# Shaping an antibody against ThiS

ThiS is a small sulfur-carrier protein of thiamine biosynthesis, here from an Oceanospirillaceae bacterium.

Target sequence: MHIMLNAQPISTPDNVSLEAFLQQQSNLPDQFAIAVNQSFVAQSLYGATPLKNGDEIELLVPMQGG

Starting antibody Fv: VH: QVQLVQSGAEVKKPGSSVKVSCKASGGTFSDSVVSWVRQAPGQGLEWMGWILPDEGFANYAQKFQGRVIITADESSNTAYMELNSLKSEDTAVYYCAKGLPSSSSGGGVTITTVLSIWGQGTMVTVSS VL: DIVLTQTPLSLPVSLGDQASISCRSSQSLLRSSGNTYLHWYLQKPGQSPKLLIYKASNRFSGVPDRFSGSGSGTDFTLKISRVEAEDLGVYFCSQVTRGLRYTFGAGTKLELK

Here is the predicted structure of the unmutated complex.
Amino acid sequence: MHIMLNAQPISTPDNVSLEAFLQQQSNLPDQFAIAVNQSFVAQSLYGATPLKNGDEIELLVPMQGG
Amino acid sequence: QVQLVQSGAEVKKPGSSVKVSCKASGGTFSDSVVSWVRQAPGQGLEWMGWILPDEGFANYAQKFQGRVIITADESSNTAYMELNSLKSEDTAVYYCAKGLPSSSSGGGVTITTVLSIWGQGTMVTVSS
Amino acid sequence: DIVLTQTPLSLPVSLGDQASISCRSSQSLLRSSGNTYLHWYLQKPGQSPKLLIYKASNRFSGVPDRFSGSGSGTDFTLKISRVEAEDLGVYFCSQVTRGLRYTFGAGTKLELK
Repeated sequence: MHIMLNAQPISTPDNVSLEAFLQQQSNLPDQFAIAVNQSFVAQSLYGATPLKNGDEIELLVPMQGG
Repeated sequence: QVQLVQSGAEVKKPGSSVKVSCKASGGTFSDSVVSWVRQAPGQGLEWMGWILPDEGFANYAQKFQGRVIITADESSNTAYMELNSLKSEDTAVYYCAKGLPSSSSGGGVTITTVLSIWGQGTMVTVSS
Repeated sequence: DIVLTQTPLSLPVSLGDQASISCRSSQSLLRSSGNTYLHWYLQKPGQSPKLLIYKASNRFSGVPDRFSGSGSGTDFTLKISRVEAEDLGVYFCSQVTRGLRYTFGAGTKLELK
């Protein structure tokens, strides 16, 4: 299936969890948040979050204010 | 019933800063995102940024990056928006807003981008 | 950036009229998931905005069925089948773009003739 990660299409096996998908990605930032289809997913829920074809994952890093 | 209660109106001079508070009452921030939106008199809505209160993780609109700091104190269920180097153009009503959790069943996905709960607004007037 | 253009900016009505408000996006709002993150808010005089319609066509809890949203891609419409006094105010369309960044239309003021 195809998953969008920050607008980039990525092929992945069917029936992967968000946790498994993220473990396949290299060079993840030290601190980030994940939204799936514009809903934030807490880190404790990554393993319980199934992905489906066309899902949109946003990996967001904190912005510095000031 | 979650309600967002904001701090009172403020009058500020150009070049100063303002910090507006937004407290969740009858519920909690801990599983949501809090957005800040402003409205100049007679004008439309302008998004400023959001924060994930649990993580302290914030994101800002490009227009405000460099002048805005959004923070949260999870222990007091309060979010804050601080706007620095105030100009007369910053005269506006400032709102905090959040979405509802999408599910209560413990495996749910929240709808965090739909702003279903709004604070009452805080008027900030910047004048010399 | 995605620009939302609302028409008309002012819509004079009589109570009981049908009303129709347009929101046009500079880019398609259809996402790879099949979702469309186009929302409608009403701000009554002296009040905070309130959510009416989310994801183009879904009425939020407590919103009367005289409100309906439709459209896809770039063109969206909010309709009120019979305007009531409580419906007067400013209607904003909104979208959420990649990076969870919001934009709003300029608003449409629904007011009595």

The site consists mostly of loops and strands, including target Q31 to A42 and the stretch from G54 to the C-terminal G66. All structures and binding effects described here are computed predictions, not measurements.

Numbering is sequential along each chain, and antibody residues are marked heavy or light. Each mutant is compared with its parent, the best design so far.

## 1. Heavy F57Y and light V96F

Heavy F57 rests against target F32, A33, V61 and P62, while light V96 touches target Q38 and hydrogen-bonds to it through the backbone. Is this mutant predicted to bind more strongly or more weakly than the parent?

Far more weakly. The tyrosine trades target V61 for Q31, light F96 keeps only the hydrogen bond, and two backbone bonds to target G66 disappear. Added bulk may shift the fit, though neither replacement is tested alone.

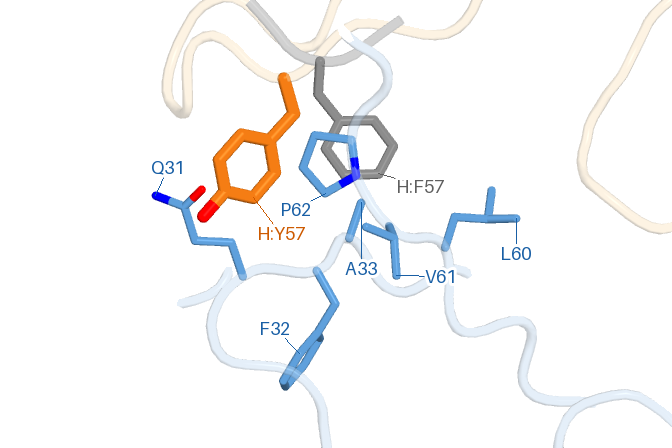
Heavy F57Y near target Q31, F32, A33 and P62, with the old side chain gray, the new one orange and target residues blue. Only one of the repeated predictions is pictured each time, with dashes for its possible hydrogen bonds; some don't hold up in repeat predictions, and the text doesn't count them.

## 2. Heavy N59L and light V96K/R101W

Heavy N59 bonds to the target V61 backbone and touches M63. Light V96 meets target Q38, and light R101 grazes target M63. Are these replacements deleterious?

Yes, severely, in the prediction. Light K96 retains its contacts, light W101 finds no steady partner, and heavy L59 moves against target L60 and P62. Leucine's side chain cannot hydrogen-bond, which may help explain why backbone bonds to target M63 and G66 also fail.

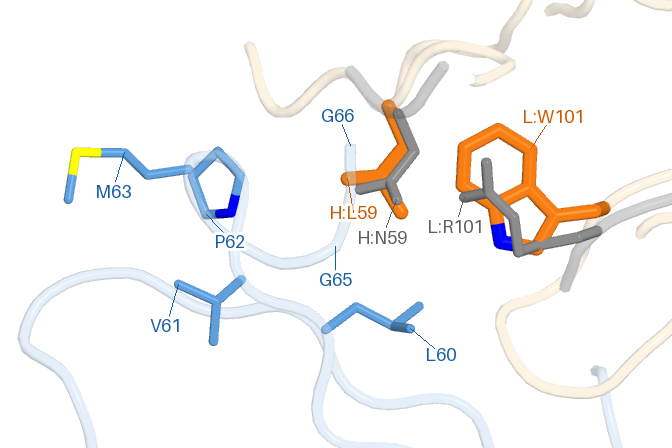
Heavy N59L and light R101W with target L60 to M63, G65 and G66.

## 3. Light S32G/S33E/Y37E

Both serines bond to the target G54 backbone. Light Y37 bonds to the target N37 backbone and lies against N37 and Q38. Where does this mutant stand relative to the parent?

Far behind in predicted binding. No reliable binding geometry emerges, so contacts cannot explain the result. One possibility is that the glutamates repel nearby target E56.

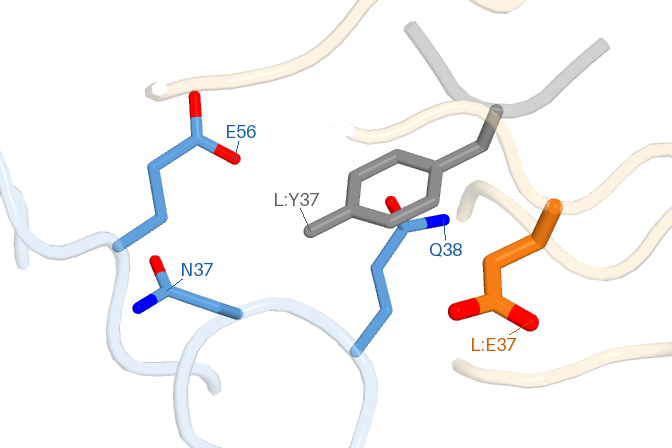
Light Y37E with target N37, Q38 and E56.

## 4. Light R31H/Y37T/G99I

Light R31 forms a salt bridge with target E56, light Y37 covers target N37 and Q38, and the light G99 backbone bonds to target E58. What do these replacements do to binding?

They are predicted to impair it. Histidine and threonine settle against target Q38, and isoleucine against E58 and L60, but all three positions lose their polar bonds. New hydrogen bonds from light N35 apparently do not compensate.

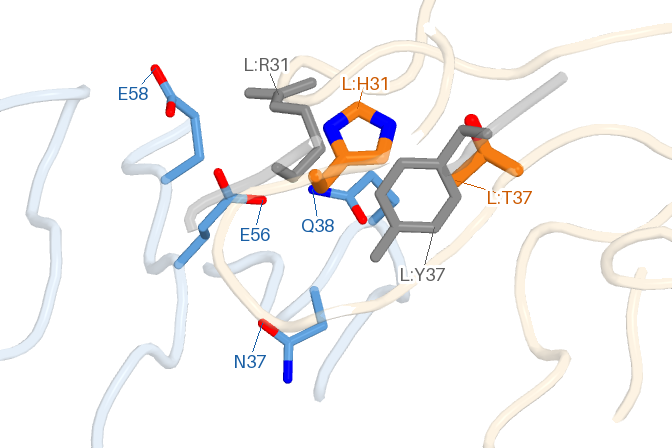
Light R31H/Y37T with target N37, Q38, E56 and E58.

## 5. Light Y37L/R98Y

Light Y37 engages target N37 and Q38, and light R98 leans on target A7. Is it true that this pair leaves binding unaffected?

No, computed binding drops sharply. Leucine touches only target Q38, and the new tyrosine just brushes E58. Hydrogen bonds to target Q38, G54 and V61 are lost elsewhere, suggesting a disturbance across both antibody chains.

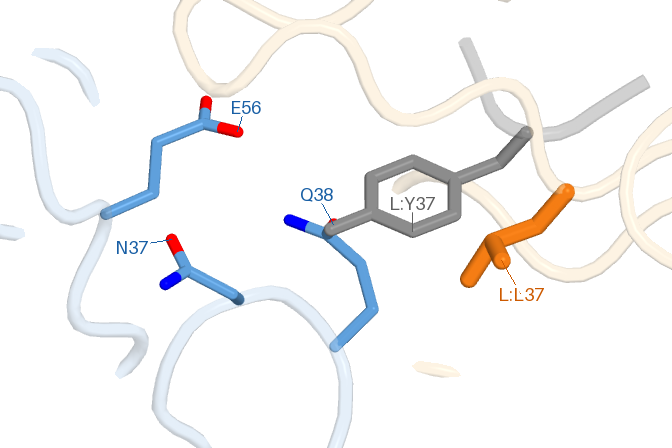
Light Y37L beside target N37, Q38 and E56.

## 6. Heavy F57W/A58T

Heavy F57 covers the patch around target F32 and P62, and heavy A58 pairs backbone to backbone with target M63. Does binding get better or worse?

Worse, the prediction says. Tryptophan reaches target Q31 but leaves V61, threonine loses the M63 pairing, and heavy N59 loses its hold too. The larger side chains may push the target's tail away.

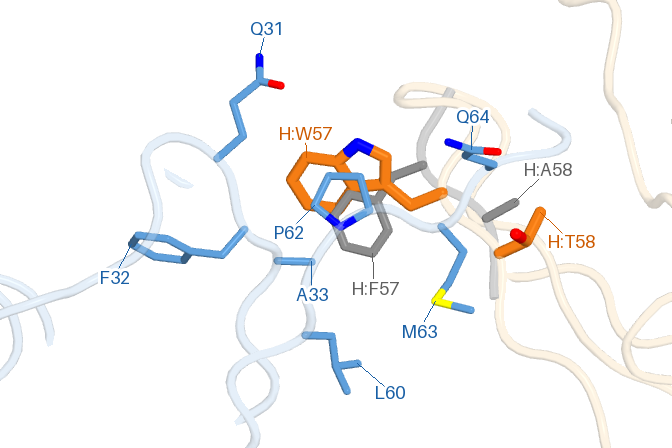
Heavy F57W/A58T with target Q31 to A33, P62 and M63.

## 7. Heavy L52I/F57T and light Y37V

Heavy L52 touches target F40, heavy F57 the target F32 patch, and light Y37 target N37 and Q38. Which describes this mutant, a stronger binder or a weaker one?

Neither; predicted binding is about the same. Isoleucine keeps target F40, threonine only P62, and valine only Q38. Heavy E55 and S102 now reach target F40, and heavy D31 reaches target A42, perhaps offsetting the losses.

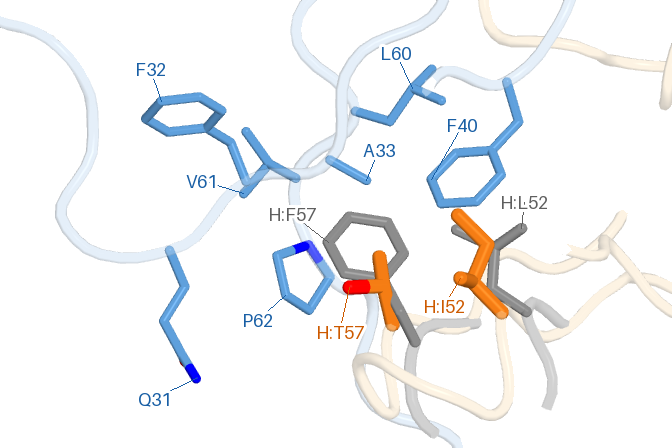
Heavy L52I/F57T with target F32, A33, F40 and P62.

## 8. Heavy I111Y and light R31T

Heavy I111 skims target S39, while light R31 pairs with the negative charge of target E56. Are these replacements harmful to binding?

Yes, as modelled. Heavy Y111 gains a backbone bond to target F40, and light T31 still touches target E56, but without a salt bridge. Losing the charge is a plausible cost, as is the tyrosine's bulk.

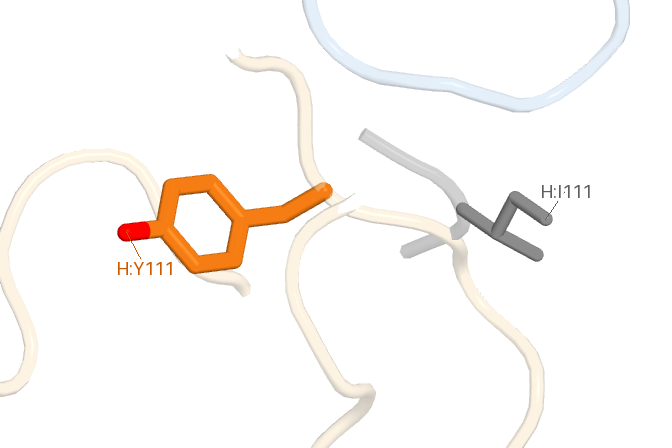
Heavy I111Y, with the old binder laid onto the new pose and no target residue near enough to draw.

## 9. Heavy F57L and light L100S

Heavy F57 contacts target F32, A33, V61 and P62, and light L100 nestles among target Q38, F40 and L60. Where does this mutant place against the parent?

Behind it in predicted binding. Heavy L57 preserves the phenylalanine's contacts, whereas light S100 hardly reaches the target. The small polar serine is therefore the likelier cause, since it leaves a hydrophobic surface poorly covered.

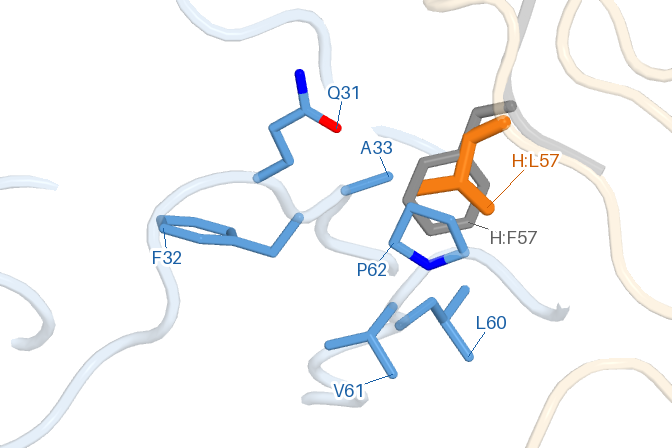
Heavy F57L with target F32, A33, V61 and P62.

## 10. Heavy F57I/V109L and light G99E

Heavy F57 sits on the target F32 patch, heavy V109 has no stable contact, and the light G99 backbone bonds to target E58. What effect do these replacements have?

They enhance predicted binding, and this mutant becomes the parent. Isoleucine meets target Q31, F32, A33 and P62, leucine reaches S39 and V41, and glutamate only grazes E58 and L60. Light T97 adds a backbone bond to target Q38. The leucine's longer reach may help, but the credit cannot be divided.

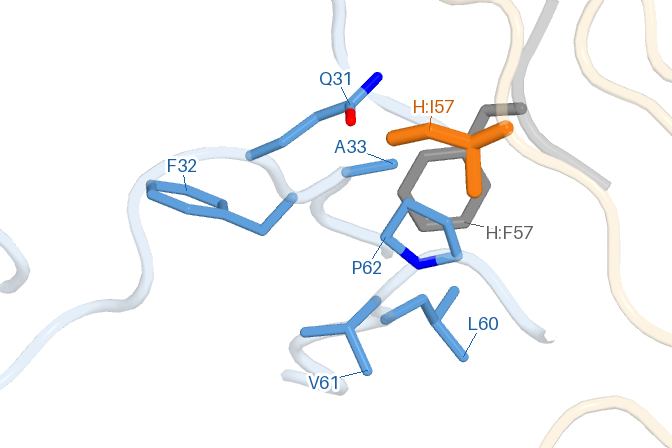
Heavy F57I with target Q31, F32, A33 and P62.

## 11. Heavy T110K/T112Q

The heavy T110 backbone bonds to target S39, and heavy T112 bonds to the backbone of target Q38 and F40. Would binding be unaffected by this pair?

No, it is predicted to fall steeply, and the complex cannot be placed with confidence. With no contacts to inspect, one can only guess that longer side chains disrupt the close approach that threonine allows.

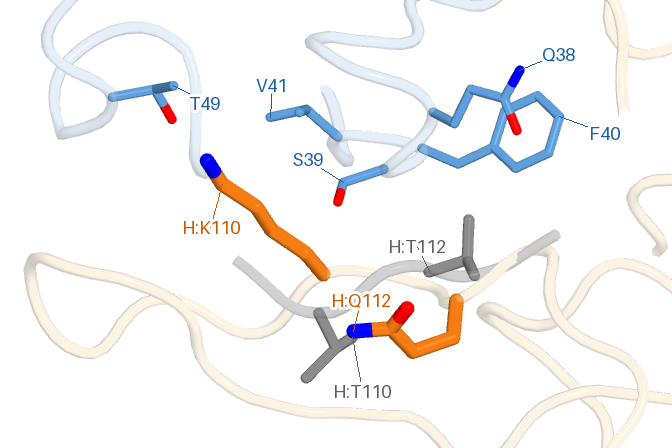
Heavy T110K/T112Q laid onto the parent's pose, with target Q38 to V41 and T49.

## 12. Light Y37K/L100F

Light Y37 holds target N37 and Q38, and light L100 contacts target Q38, F40 and L60. Does binding improve or worsen?

It is expected to worsen greatly. Lysine bonds to target Q38 but abandons N37, while phenylalanine adds A35. Heavy L109 loses target V41 and heavy T110 its bond to target S39, so the larger ring may displace the neighbouring loop. The lysine could equally be responsible.

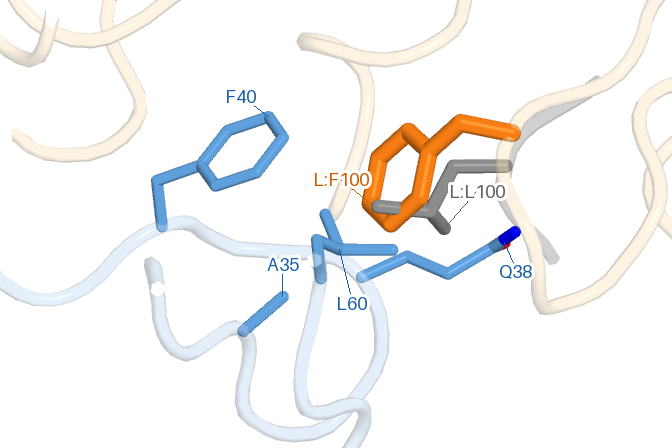
Light L100F among target A35, Q38, F40 and L60.

## 13. Heavy G107R/G108P and light V96T

Neither glycine contacts the target consistently, and light V96 adjoins target Q38. Is this mutant a stronger or weaker binder than the parent?

Neither; it is modelled as roughly equivalent and is not kept. Arginine forms a salt bridge with target D55 but approaches positively charged K52. Proline meets target L45, A48 and T49, and threonine preserves the Q38 contacts. Heavy L109 lets go of target S39 and V41, so gains and losses may cancel.

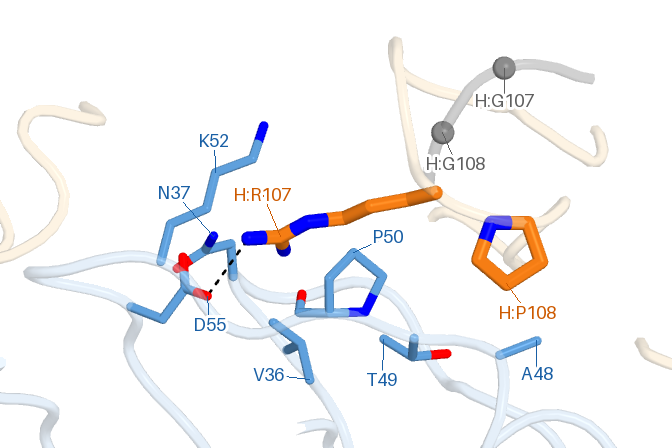
Heavy G107R/G108P with target A48 to P50, K52 and D55, the old binder laid onto the new pose.

## 14. Heavy V33F/I111T

Heavy V33 touches target F40, while heavy I111 only brushes target Q38 and S39. Is this pair deleterious?

No, it is predicted to be advantageous, and the mutant becomes the parent. Both new residues press against target F40, the threonine also bonding to its backbone. Heavy T110 joins them, although heavy W50 leaves that ring and heavy L109 loses its contacts. A snugger enclosure of target F40 probably helps; the backbone bond also appears in mutant 8, so it does not guarantee a gain.

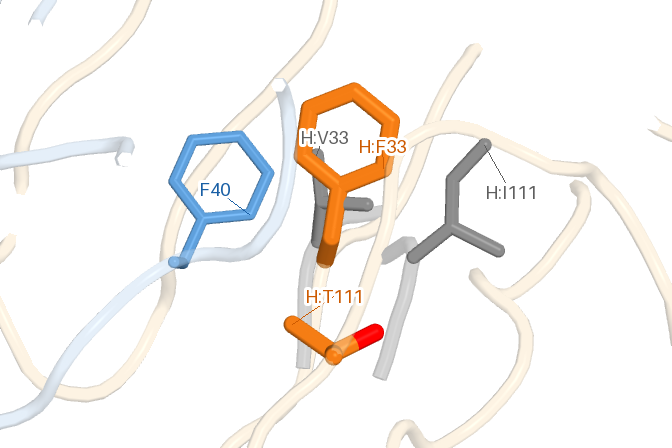
Heavy V33F/I111T with target F40, the old binder laid onto the new pose.

## 15. Heavy G108P and light R98E

Heavy G108 grazes target L45. Light R98 now lies against target N6, A7 and E58, forming a salt bridge with the last. Where does this mutant stand?

Behind the parent in computed binding. Proline gains target L45, A48 and T49, but glutamate keeps only faint contact with Q38 and E58. Reversing the charge beside target E58 is the likely cost.

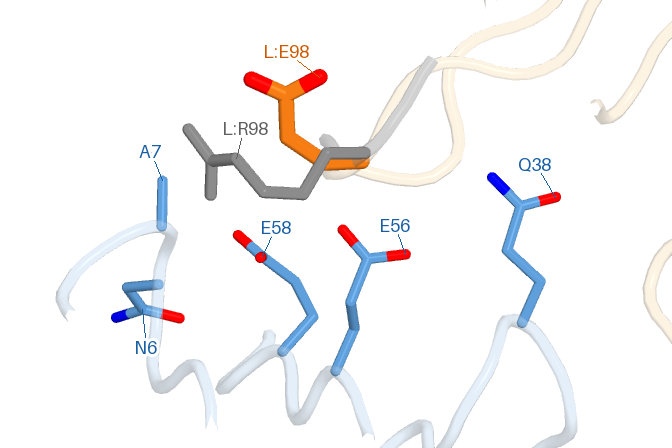
Light R98E with target N6, A7, Q38 and E58.

## 16. Heavy G56D/G108P and light V96T

Heavy G56 and G108 lightly touch target Q31 and L45, respectively, and light V96 contacts target Q38. What do these replacements do to binding?

They leave predicted binding about unchanged, and the parent stays. Aspartate remains peripheral, proline meets target L45 and T49, and threonine exchanges packing for another hydrogen bond to Q38. Reduced packing by heavy T111 and T112 may offset any gain.

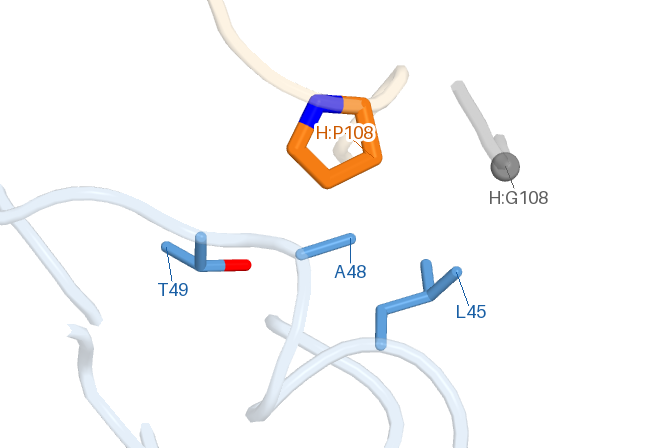
Heavy G108P with target L45, A48 and T49, the old binder laid onto the new pose.

## The resulting design

The best predicted binder is mutant 14, which carries heavy V33F/F57I/V109L/I111T and light G99E.

Final sequence: VH: QVQLVQSGAEVKKPGSSVKVSCKASGGTFSDSFVSWVRQAPGQGLEWMGWILPDEGIANYAQKFQGRVIITADESSNTAYMELNSLKSEDTAVYYCAKGLPSSSSGGGLTTTTVLSIWGQGTMVTVSS VL: DIVLTQTPLSLPVSLGDQASISCRSSQSLLRSSGNTYLHWYLQKPGQSPKLLIYKASNRFSGVPDRFSGSGSGTDFTLKISRVEAEDLGVYFCSQVTRELRYTFGAGTKLELK

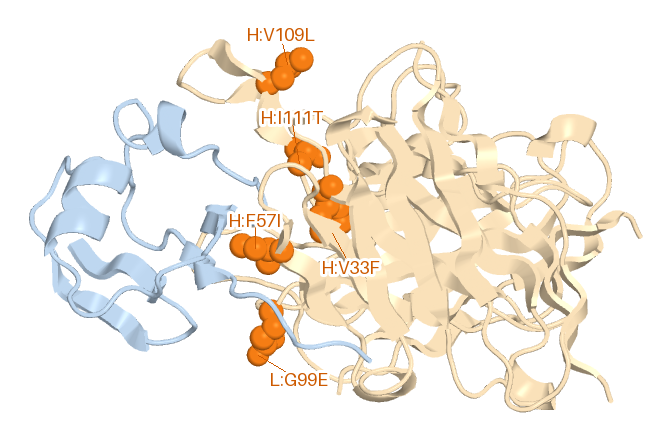
The final complex, with the target pale blue, the binder pale orange and side chains that differ from the start as orange spheres.

## What ThiS wants from a binder

The predictions favor hydrophobic side chains around target F40 and L60: phenylalanine at heavy 33, tryptophan at heavy 50, and leucine at heavy 52 and light 100. Compact, polar threonines at heavy 110 to 113 follow target Q38 to F40. Isoleucine suits heavy 57, beside the hydrogen bonds from heavy A58 and N59 to the target's tail, which continues along the heavy framework.

On the light chain, they favor arginines at 31 and 98 facing target E56 and E58, serines at 32 and 33 beside target G54, and valine or threonine at light 96. Tyrosine is the safest choice at light 37, although valine is tolerated in one combination.

The predictions discourage removing those arginines, acidifying the light loop near target E56, enlarging heavy 57 or light 96, changing the size of light 100, or lengthening heavy 110 and 112. Extra contacts around target L45 bring no net predicted gain. Because every mutant combines replacements, each preference at a single position remains an inference.